# Designing an antibody Fv against an EscE/YscE/SsaE co-chaperone

The surface this antibody covers is mostly helical, with an aromatic and aliphatic patch set among charged side chains and a short connecting loop. It belongs to an EscE/YscE/SsaE family type III secretion system needle protein co-chaperone from Gammaproteobacteria.

Target sequence: MNTVIEHLQDIQLTHIEALALDQLVKRLNWAEIRACAVNDEEAYQIKDAIAKLQSALAYCGYAPR

Starting design: VH: EVKLVESGGGLVQPGGSLSLSCAASGFTFSDSDLTWVRQPPGKALEWLALIYTARAGYTTEYSASVKGRFTISRDNSQSILYLQMNALRAEDSATYYCTRLDNIRLYIDYWGQGTTLTVSS VL: DIQMTQSPASLSVSVGETVTITCRATKNIYKDLAWYQQKQGRSPQLLVYAADNLDDGVPSRFSGSGSGTQFSLRINSLQSEDFGNYYCQHGYLPPLTFGGGTKLEIK

Backbone model:
């Protein structure tokens, strides 16, 4: 299986949207992510993507947990 | 700023029961996943139990070594984490740490000072 | 359950040396590995999360690396305050497990 690095286009969020998303990412946990997935592997990929989003928000000045 | 303070350790006879508590401050307790980790004297760390938030239905996870004997629970109004320990054995003798778990990456970012349990006749 | 094997179990070195501690997982855990330091008589403290991210306040002489099943913690220019025990822990999914630890002693 080849690993593909996806770079999304620039996404413009309002300040309020970014704050709300930061709160969501801060509150999500493994149990909630697993419930949204069909198996452990999908859940792990979601977990990893959410962690990357959390880092991007922190870089833009939105507080991590 | 973040503080986790365990209490309730002591001396217990085999087969006995003991409840540990952990008073938390300096963070939004209700948003955090929480765990207990123990360390027998001179031995390695062992993860024991995990409890999720209210939004996740307060679901729990246990290590095989304590499943069925220990119960993790939380009181979000008082910011207290609990560990009820039943059917204690000599091998349960350890320092018990209250810990805060990163919700996503499942690493421990804060540890309490520990409380010591000794199980002996 | 995922087992974590640390090596060496103990290491005797002098201040100023460079040391490497390794951790092996029985299953691919991607980069979900954390390292903790425990000084004698104290609680453990986070050093590294997600294989290679230093926690706030950790000196830059510490570095983590690895992915999959093989991971390393490197300490450059060892200082006297670095002696103690080191543990790895996977955060892939519960149940969580720690490695057996590495005792780092002054030579």
């Amino acid at each position: 299986m080849n690993t593909v690095i996806e770079h999304l286009q620039d996404i413009q969020l309002t300040h309020i949207e970014a704050l709300a998303l930061d709160q969501l990412v801060k509150r999500l946990n493994w149990a909630e992510i697993r419930a949204c997935a069909v198996n452990d592997e999908e859940a792990y990929q979601i977990k990893d993507a959410i962690a990357k989003l959390q880092s991007a928000l922190a870089y833009c000045g939105y507080a991590p947990r | 700023e973040v503080k986790l303070v365990e209490s309730g350790g002591g001396l217990v006879q085999p087969g006995g029961s003991l409840s540990l508590s952990c008073a938390a401050s300096g963070f939004t307790f209700s948003d955090s996943d929480l765990t207990w980790v123990r360390q027998p004297p001179g031995k390695a760390l062992e993860w024991l139990a995990l409890i999720y938030t209210a939004r996740a239905g307060y679901t729990t996870e246990y290590s095989a070594s304590v499943k069925g004997r220990f119960t993790i629970s939380r009181d979000n109004s008082q910011s207290i984490l609990y560990l009820q320990m039943n059917a204690l054995r000599a091998e349960d003798s350890a320092t018990y740490y209250c810990t805060r778990l990163d919700n996503i990456r499942l690493y421990i970012d804060y540890w309490g000072q520990g409380t010591t349990l000794t199980v002996s006749s | 359950d995922i087992q974590m094997t640390q090596s060496p179990a103990s290491l005797s070195v002098s201040v100023g040396e460079t040391v490497t501690i390794t951790c092996r997982a029985t299953k691919n855990i991607y980069k979900d590995l954390a390292w903790y330091q425990q000084k004698q008589g104290r609680s453990p403290q986070l050093l590294v999360y997600a294989a290679d991210n230093l926690d706030d306040g950790v000196p830059s002489r510490f570095s983590g690396s690895g992915s999959g099943t093989q991971f390393s913690l490197r300490i450059n220019s060892l200082q006297s305050e670095d002696f103690g025990n080191y543990y790895c822990q996977h955060g892939y999914l519960p149940p969580l497990t720690f490695g057996g630890g590495t005792k780092l002693e002054i030579k």

Nothing here is measured in a laboratory: all structures and binding effects are computed predictions. Numbering is sequential along each chain. Binder residues are marked VH or VL, and unmarked residues are the target's. Each step mutates the incumbent, the best design so far, and is compared with it.

## Step 1

Q: VH Tyr52 rests against Asn29 and Ala31. What does VH Y52D do?

A: The modelled interface deteriorates, and no reliable pose emerges. A short, charged aspartate probably cannot replace the ring's packing.

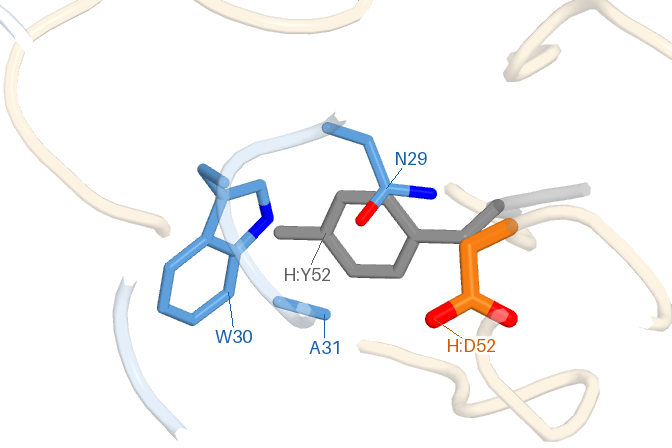
VH Y52D beside Asn29, Trp30 and Ala31, with the old side chain gray, the new one orange and target residues blue. Here and below, any dashes link polar atoms that lie close in one sampled model; a bond that most other predictions lack is treated as absent in the text.

## Step 2

Q: VH Asn103 hydrogen-bonds to Arg65 and the backbone of Lys26, Arg27 and Trp30. VH Leu106 touches Trp30, while VL Tyr30 bonds to Glu41 and lies against Tyr44. How does VH N103D + VH L106P + VL Y30K fare?

A: It comes out far behind in the prediction, without a trustworthy pose. Proline may distort CDR-H3, but no mutation can be singled out.

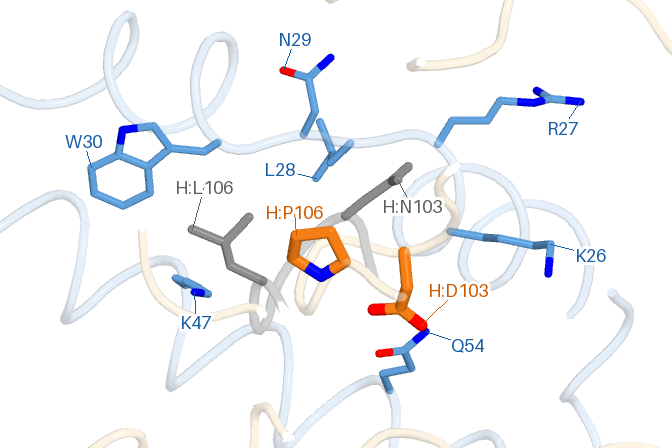
VH N103D + VH L106P near Lys26, Arg27, Trp30 and Lys47.

## Step 3

Q: VH Y52M + VL Y30A + VL K31S replaces the rings against Asn29 and Tyr44, plus a lysine that grazes Tyr44. What follows?

A: The set is expected to hurt. Its placement is uncertain, though lost aromatic packing is a plausible cause.

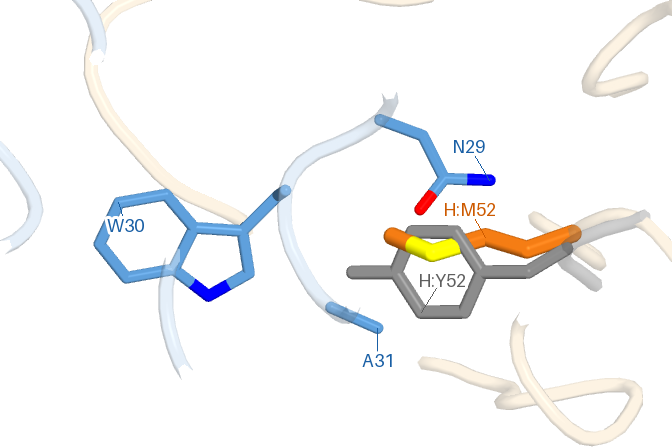
VH Y52M beside Asn29, Trp30 and Ala31.

## Step 4

Q: VH Thr53 hydrogen-bonds to Asn29, VH Ala56 skims Asn29, Ala31 and Glu32, and VL Tyr30 meets Glu41 and Tyr44. What about VH T53S + VH A56S + VL Y30R?

A: This is predicted to diminish binding, and the pose is unresolved. Arginine might attract Glu41 yet cover Tyr44 poorly.

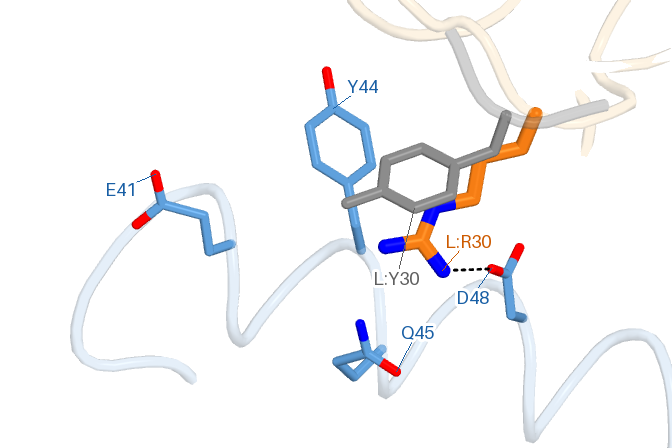
VL Y30R near Glu41, Tyr44 and Asp48.

## Step 5

Q: VL Asp32 hydrogen-bonds to Tyr44 and salt-bridges Lys47, the VL Gly91 backbone bonds to Lys47, and VL Leu93 contacts Trp30 and Asp40. What does VL D32Q + VL G91A + VL L93Y do?

A: The modelled interface improves, making this the incumbent. VL Gln32 lies against Tyr44 and hydrogen-bonds to Lys47, while VL Ala91 and VL Tyr93 keep their predecessors' partners. Elsewhere, VH Arg105 gains Gln54 and VH Leu106 gains Lys47, although VH Asn103 loses its bond to Lys26 and VL Tyr92 its bond to Lys47. Fuller packing may outweigh the lost salt bridge, but credit belongs to the set.

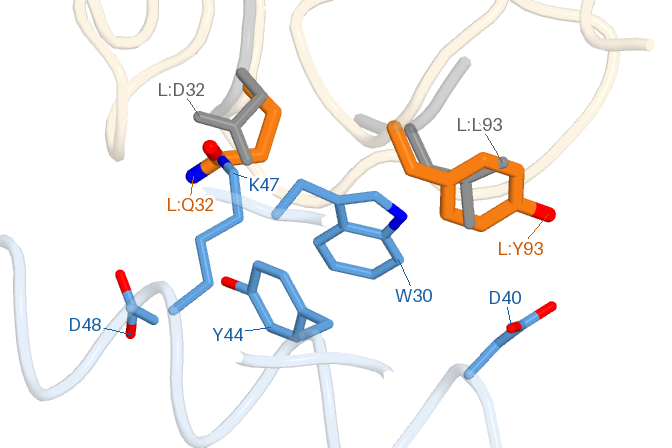
VL D32Q + VL L93Y among Trp30, Asp40, Tyr44 and Lys47.

## Step 6

Q: VH Arg55 forms a salt bridge with Glu32. How does VH R55K compare?

A: Lysine comes out behind in the prediction. It keeps the bridge and reaches Arg27, but VH Asp31 and VH Asn103 lose contacts with Arg27. Positive charge alone seems insufficient, perhaps because arginine's flat guanidinium fits better.

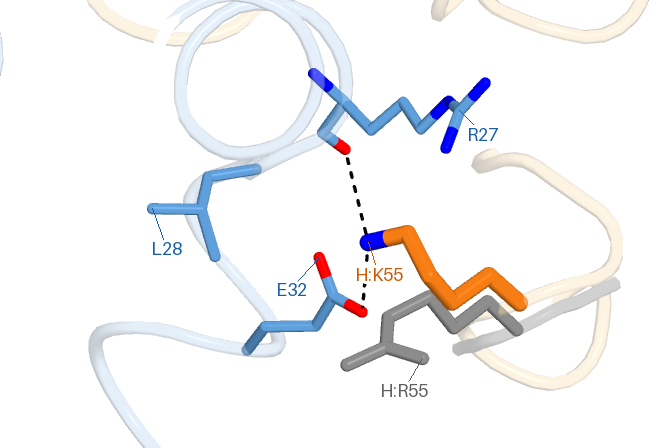
VH R55K with Arg27, Leu28 and Glu32.

## Step 7

Q: VL Tyr93 sits against Trp30 and Asp40. What happens when VL Y93F removes its hydroxyl?

A: Predicted binding is essentially unchanged, and the incumbent keeps tyrosine. Phenylalanine touches the same residues, suggesting that the hydroxyl adds little.

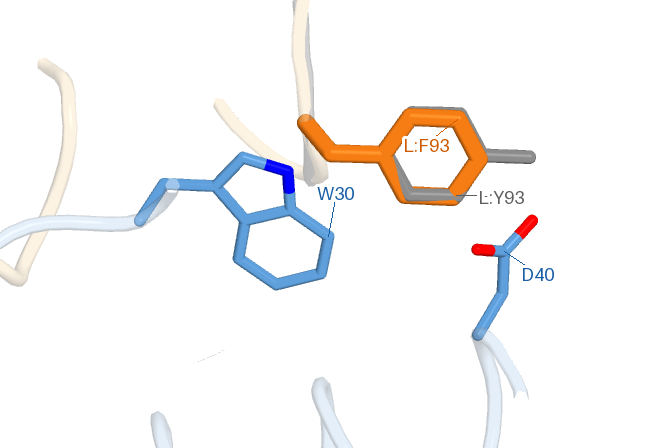
VL Y93F beside Trp30 and Asp40.

## Step 8

Q: VH Arg55 pairs with Glu32, VH Arg105 bonds to Gln54, Ser55 and the Ala51 backbone, and VL Tyr30 meets Glu41 and Tyr44. What comes of VH R55I + VH R105E + VL Y30S?

A: It is expected to hurt badly, and no dependable pose is found. Removing both arginines probably sacrifices charge pairing and hydrogen bonds together.

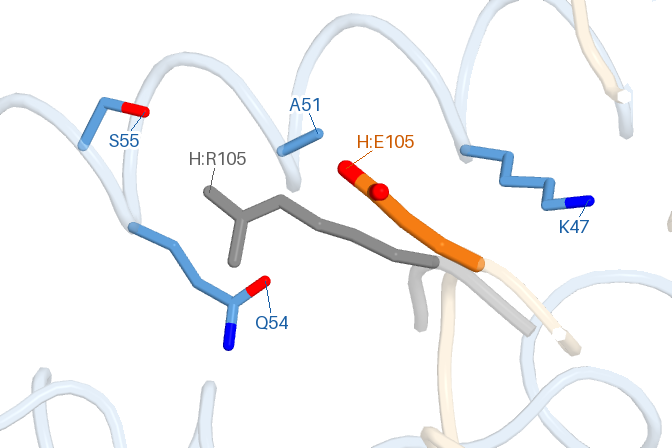
VH R105E near Lys47, Ala51, Gln54 and Ser55.

## Step 9

Q: VL Pro94 leans on Trp30. What is the effect of VL P94I?

A: It is predicted to boost binding and joins the incumbent. Isoleucine still contacts Trp30. VH Asn103 gains bonds to the backbone of Val25, Lys26 and Leu28, while VH Asp31 releases Arg27 and VH Asp33 loses its Asn29 bond. The branched side chain may fit the indole better, or removing proline may let the Fv settle differently.

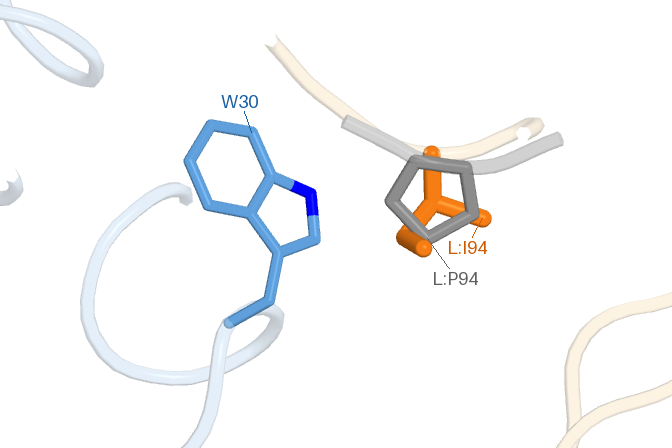
VL P94I against Trp30.

## Step 10

Q: VH Leu106 nestles against Trp30 and Lys47. How does VH L106M fare?

A: The modelled interface deteriorates sharply. Methionine keeps both partners and CDR-H1 gains polar contacts, but VH Asn103 loses Val25 and Leu28, and VH Arg105 loses its backbone bond to Lys47. The longer chain may unseat CDR-H3.

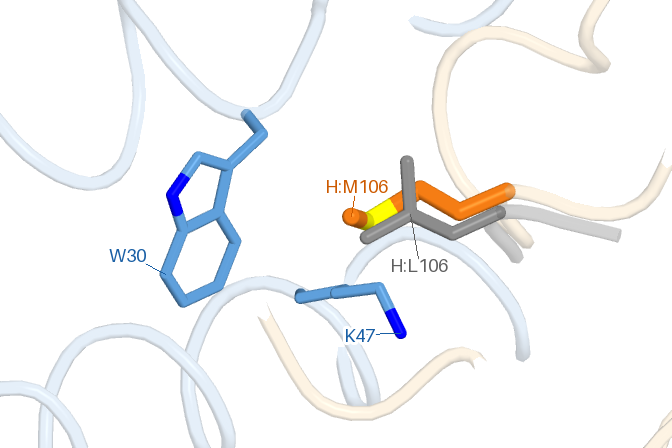
VH L106M with Trp30 and Lys47.

## Step 11

Q: VH Tyr52 covers Asn29 and Ala31, VL Tyr30 covers Glu41 and Tyr44, and the VL Ala91 backbone bonds to Lys47. What does VH Y52E + VL Y30E + VL A91M bring?

A: The combination falls far behind in the prediction. VH Glu52 adds bonds to the target backbone and VL Met91 keeps Lys47, but VL Glu30 loses Glu41 and sits near Asp48. That likely repulsion may contribute, as may VH Arg105 losing bonds to Lys47 and Gln54.

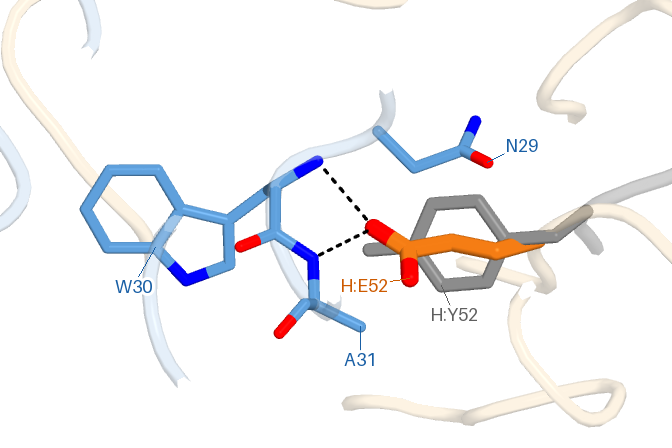
VH Y52E beside Asn29, Trp30 and Ala31.

## Step 12

Q: VH Arg55 engages Arg27 and Glu32, VH Asn103 the backbone of Val25, Lys26 and Leu28, and VL Tyr30 Glu41 and Tyr44. What about VH R55S + VH N103Y + VL Y30F?

A: Predicted binding diminishes greatly, with no convincing pose. Tyrosine may be too bulky for asparagine's niche, and the other mutations remove bonding groups too.

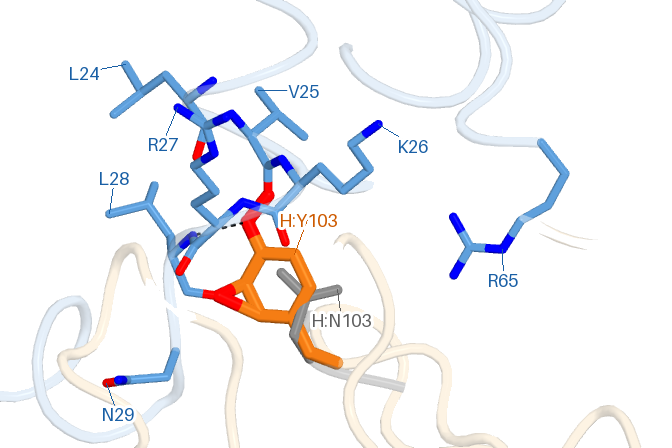
VH N103Y near Val25, Lys26, Leu28 and Arg65.

## Step 13

Q: VH L106I swaps the leucine touching Trp30 and Lys47 for its isomer. What results?

A: The swap is expected to hurt severely. Isoleucine retains Lys47 but loses Trp30, and VH Asn103 trades its Val25 and Leu28 bonds for a backbone bond to Trp30. As with methionine, side-chain shape seems to govern how CDR-H3 sits.

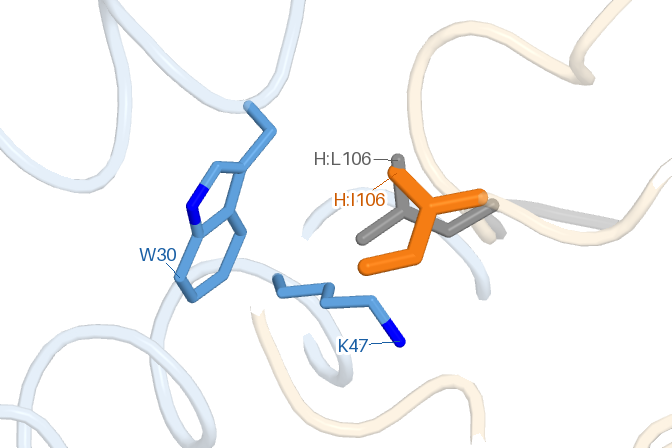
VH L106I with Trp30 and Lys47.

## Step 14

Q: VH Asp33 only brushes Asn29, VH Arg55 holds Arg27 and Glu32, and VL Tyr30 meets Glu41 and Tyr44. How does VH D33W + VH R55D + VL Y30L compare?

A: It comes out far behind in the prediction and docks differently. VH Trp33 covers Asn29 and Ala31, VL Leu30 moves to Ala51, and VH Asp55 finds no lasting partner. Charge reversal near Glu32 could encourage the shift.

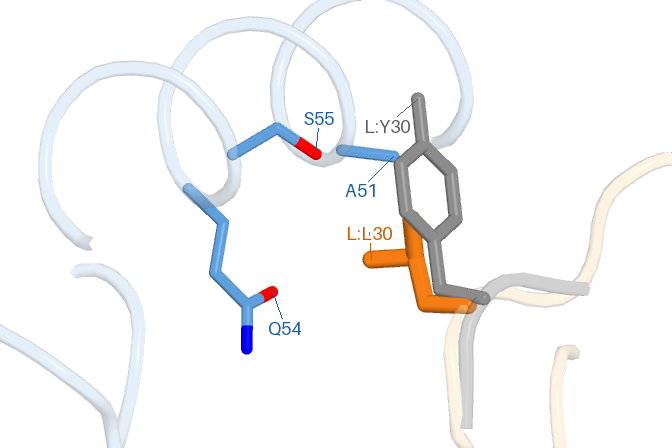
VL Y30L near Ala51, Gln54 and Ser55, with the old binder laid onto the new pose.

## Step 15

Q: VL Gln32 contacts Tyr44 and Lys47, VL Tyr30 Glu41 and Tyr44, and VH Arg55 Arg27 and Glu32. What follows from VH R55H + VL Y30L + VL Q32M?

A: The modelled interface deteriorates markedly, leaving the pose in doubt. Mostly neutral histidine and two nonpolar replacements probably serve these charged partners poorly.

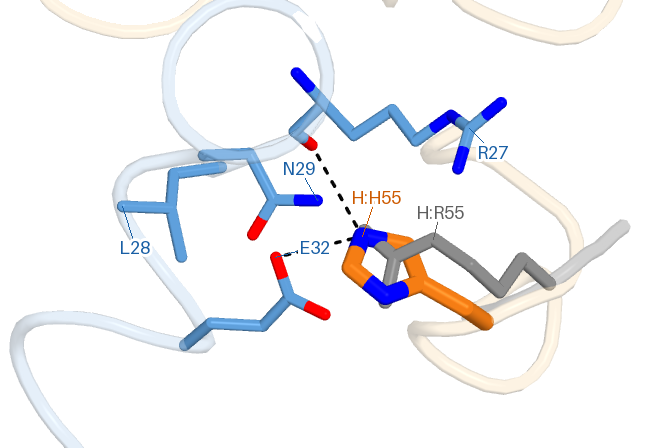
VH R55H near Arg27, Asn29 and Glu32.

## Step 16

Q: VH Asn103 bonds to the target backbone, VH Ile104 presses on Ile50 and Ala51, and VL Tyr30 meets Glu41 and Tyr44. What does VH N103L + VH I104E + VL Y30R do?

A: It is predicted to diminish binding steeply, and yields no credible pose. Leucine lacks asparagine's bonding amide, and glutamate probably suits the nonpolar patch badly.

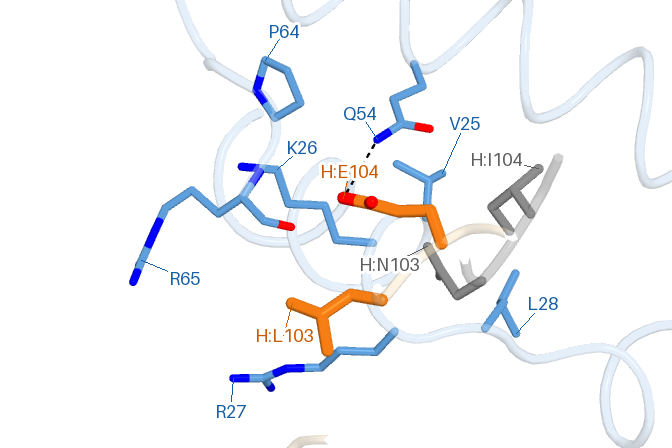
VH N103L + VH I104E near Val25, Lys26, Leu28 and Gln54.

## Step 17

Q: VH Tyr52 lies over Asn29 and Ala31. How does VH Y52L fare?

A: Leucine is expected to hurt greatly. It touches the same residues, and only the VH Arg105 backbone bond to Lys47 disappears, so the contacts do not explain so large a drop.

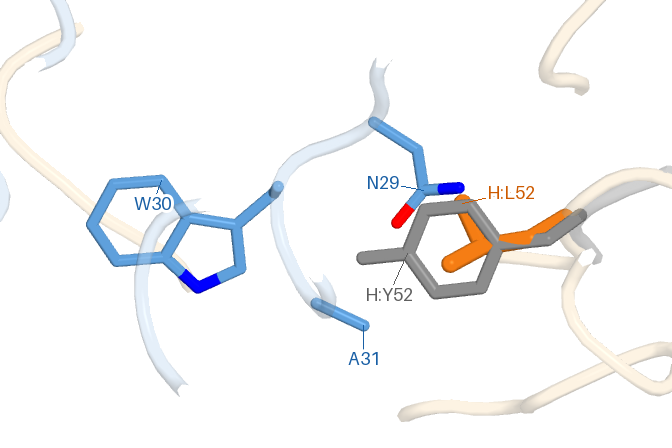
VH Y52L beside Asn29, Trp30 and Ala31.

## What this target wants

The best design is the incumbent from step 9, carrying VL D32Q + VL G91A + VL L93Y + VL P94I. It comes out far ahead of the start in the prediction, with moderate confidence in its interface.

Final design: VH: EVKLVESGGGLVQPGGSLSLSCAASGFTFSDSDLTWVRQPPGKALEWLALIYTARAGYTTEYSASVKGRFTISRDNSQSILYLQMNALRAEDSATYYCTRLDNIRLYIDYWGQGTTLTVSS VL: DIQMTQSPASLSVSVGETVTITCRATKNIYKQLAWYQQKQGRSPQLLVYAADNLDDGVPSRFSGSGSGTQFSLRINSLQSEDFGNYYCQHAYYIPLTFGGGTKLEIK

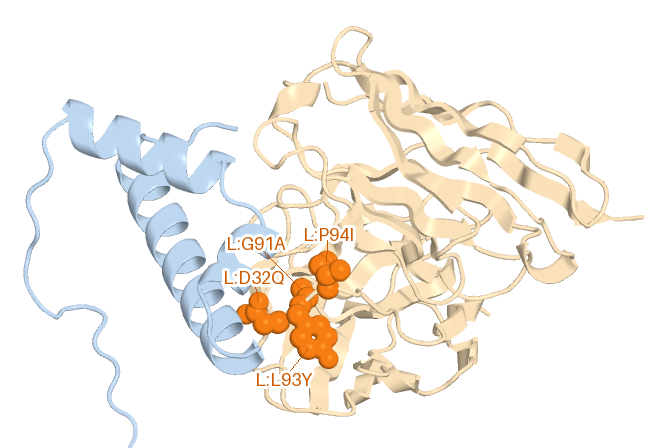
The final complex, with the target pale blue, the binder pale orange and side chains that differ from the start as orange spheres.

The predictions favor an intact CDR-H3: a small amide at VH Asn103 for the target backbone, nonpolar VH Ile104 on Ile50 and Ala51, VH Arg105 reaching Gln54 and Ser55, and VH Leu106 against Trp30 and Lys47. Single mutations support keeping that leucine, the ring of VH Tyr52, and VH Arg55 opposite Glu32.

In VL, they favor Ile94 and an aromatic ring at position 93, both against the target's Trp30. VL Gln32 and VL Ala91 bond to Lys47, although their benefit is seen only together with VL Tyr93. VL Tyr30 appears worth keeping for Glu41 and Tyr44, but it is never changed alone.

The predictions disfavor acidic replacements near the target's carboxylates or nonpolar patch, loss of the contacting aromatic rings, and even conservative swaps at VH Arg55 and VH Leu106.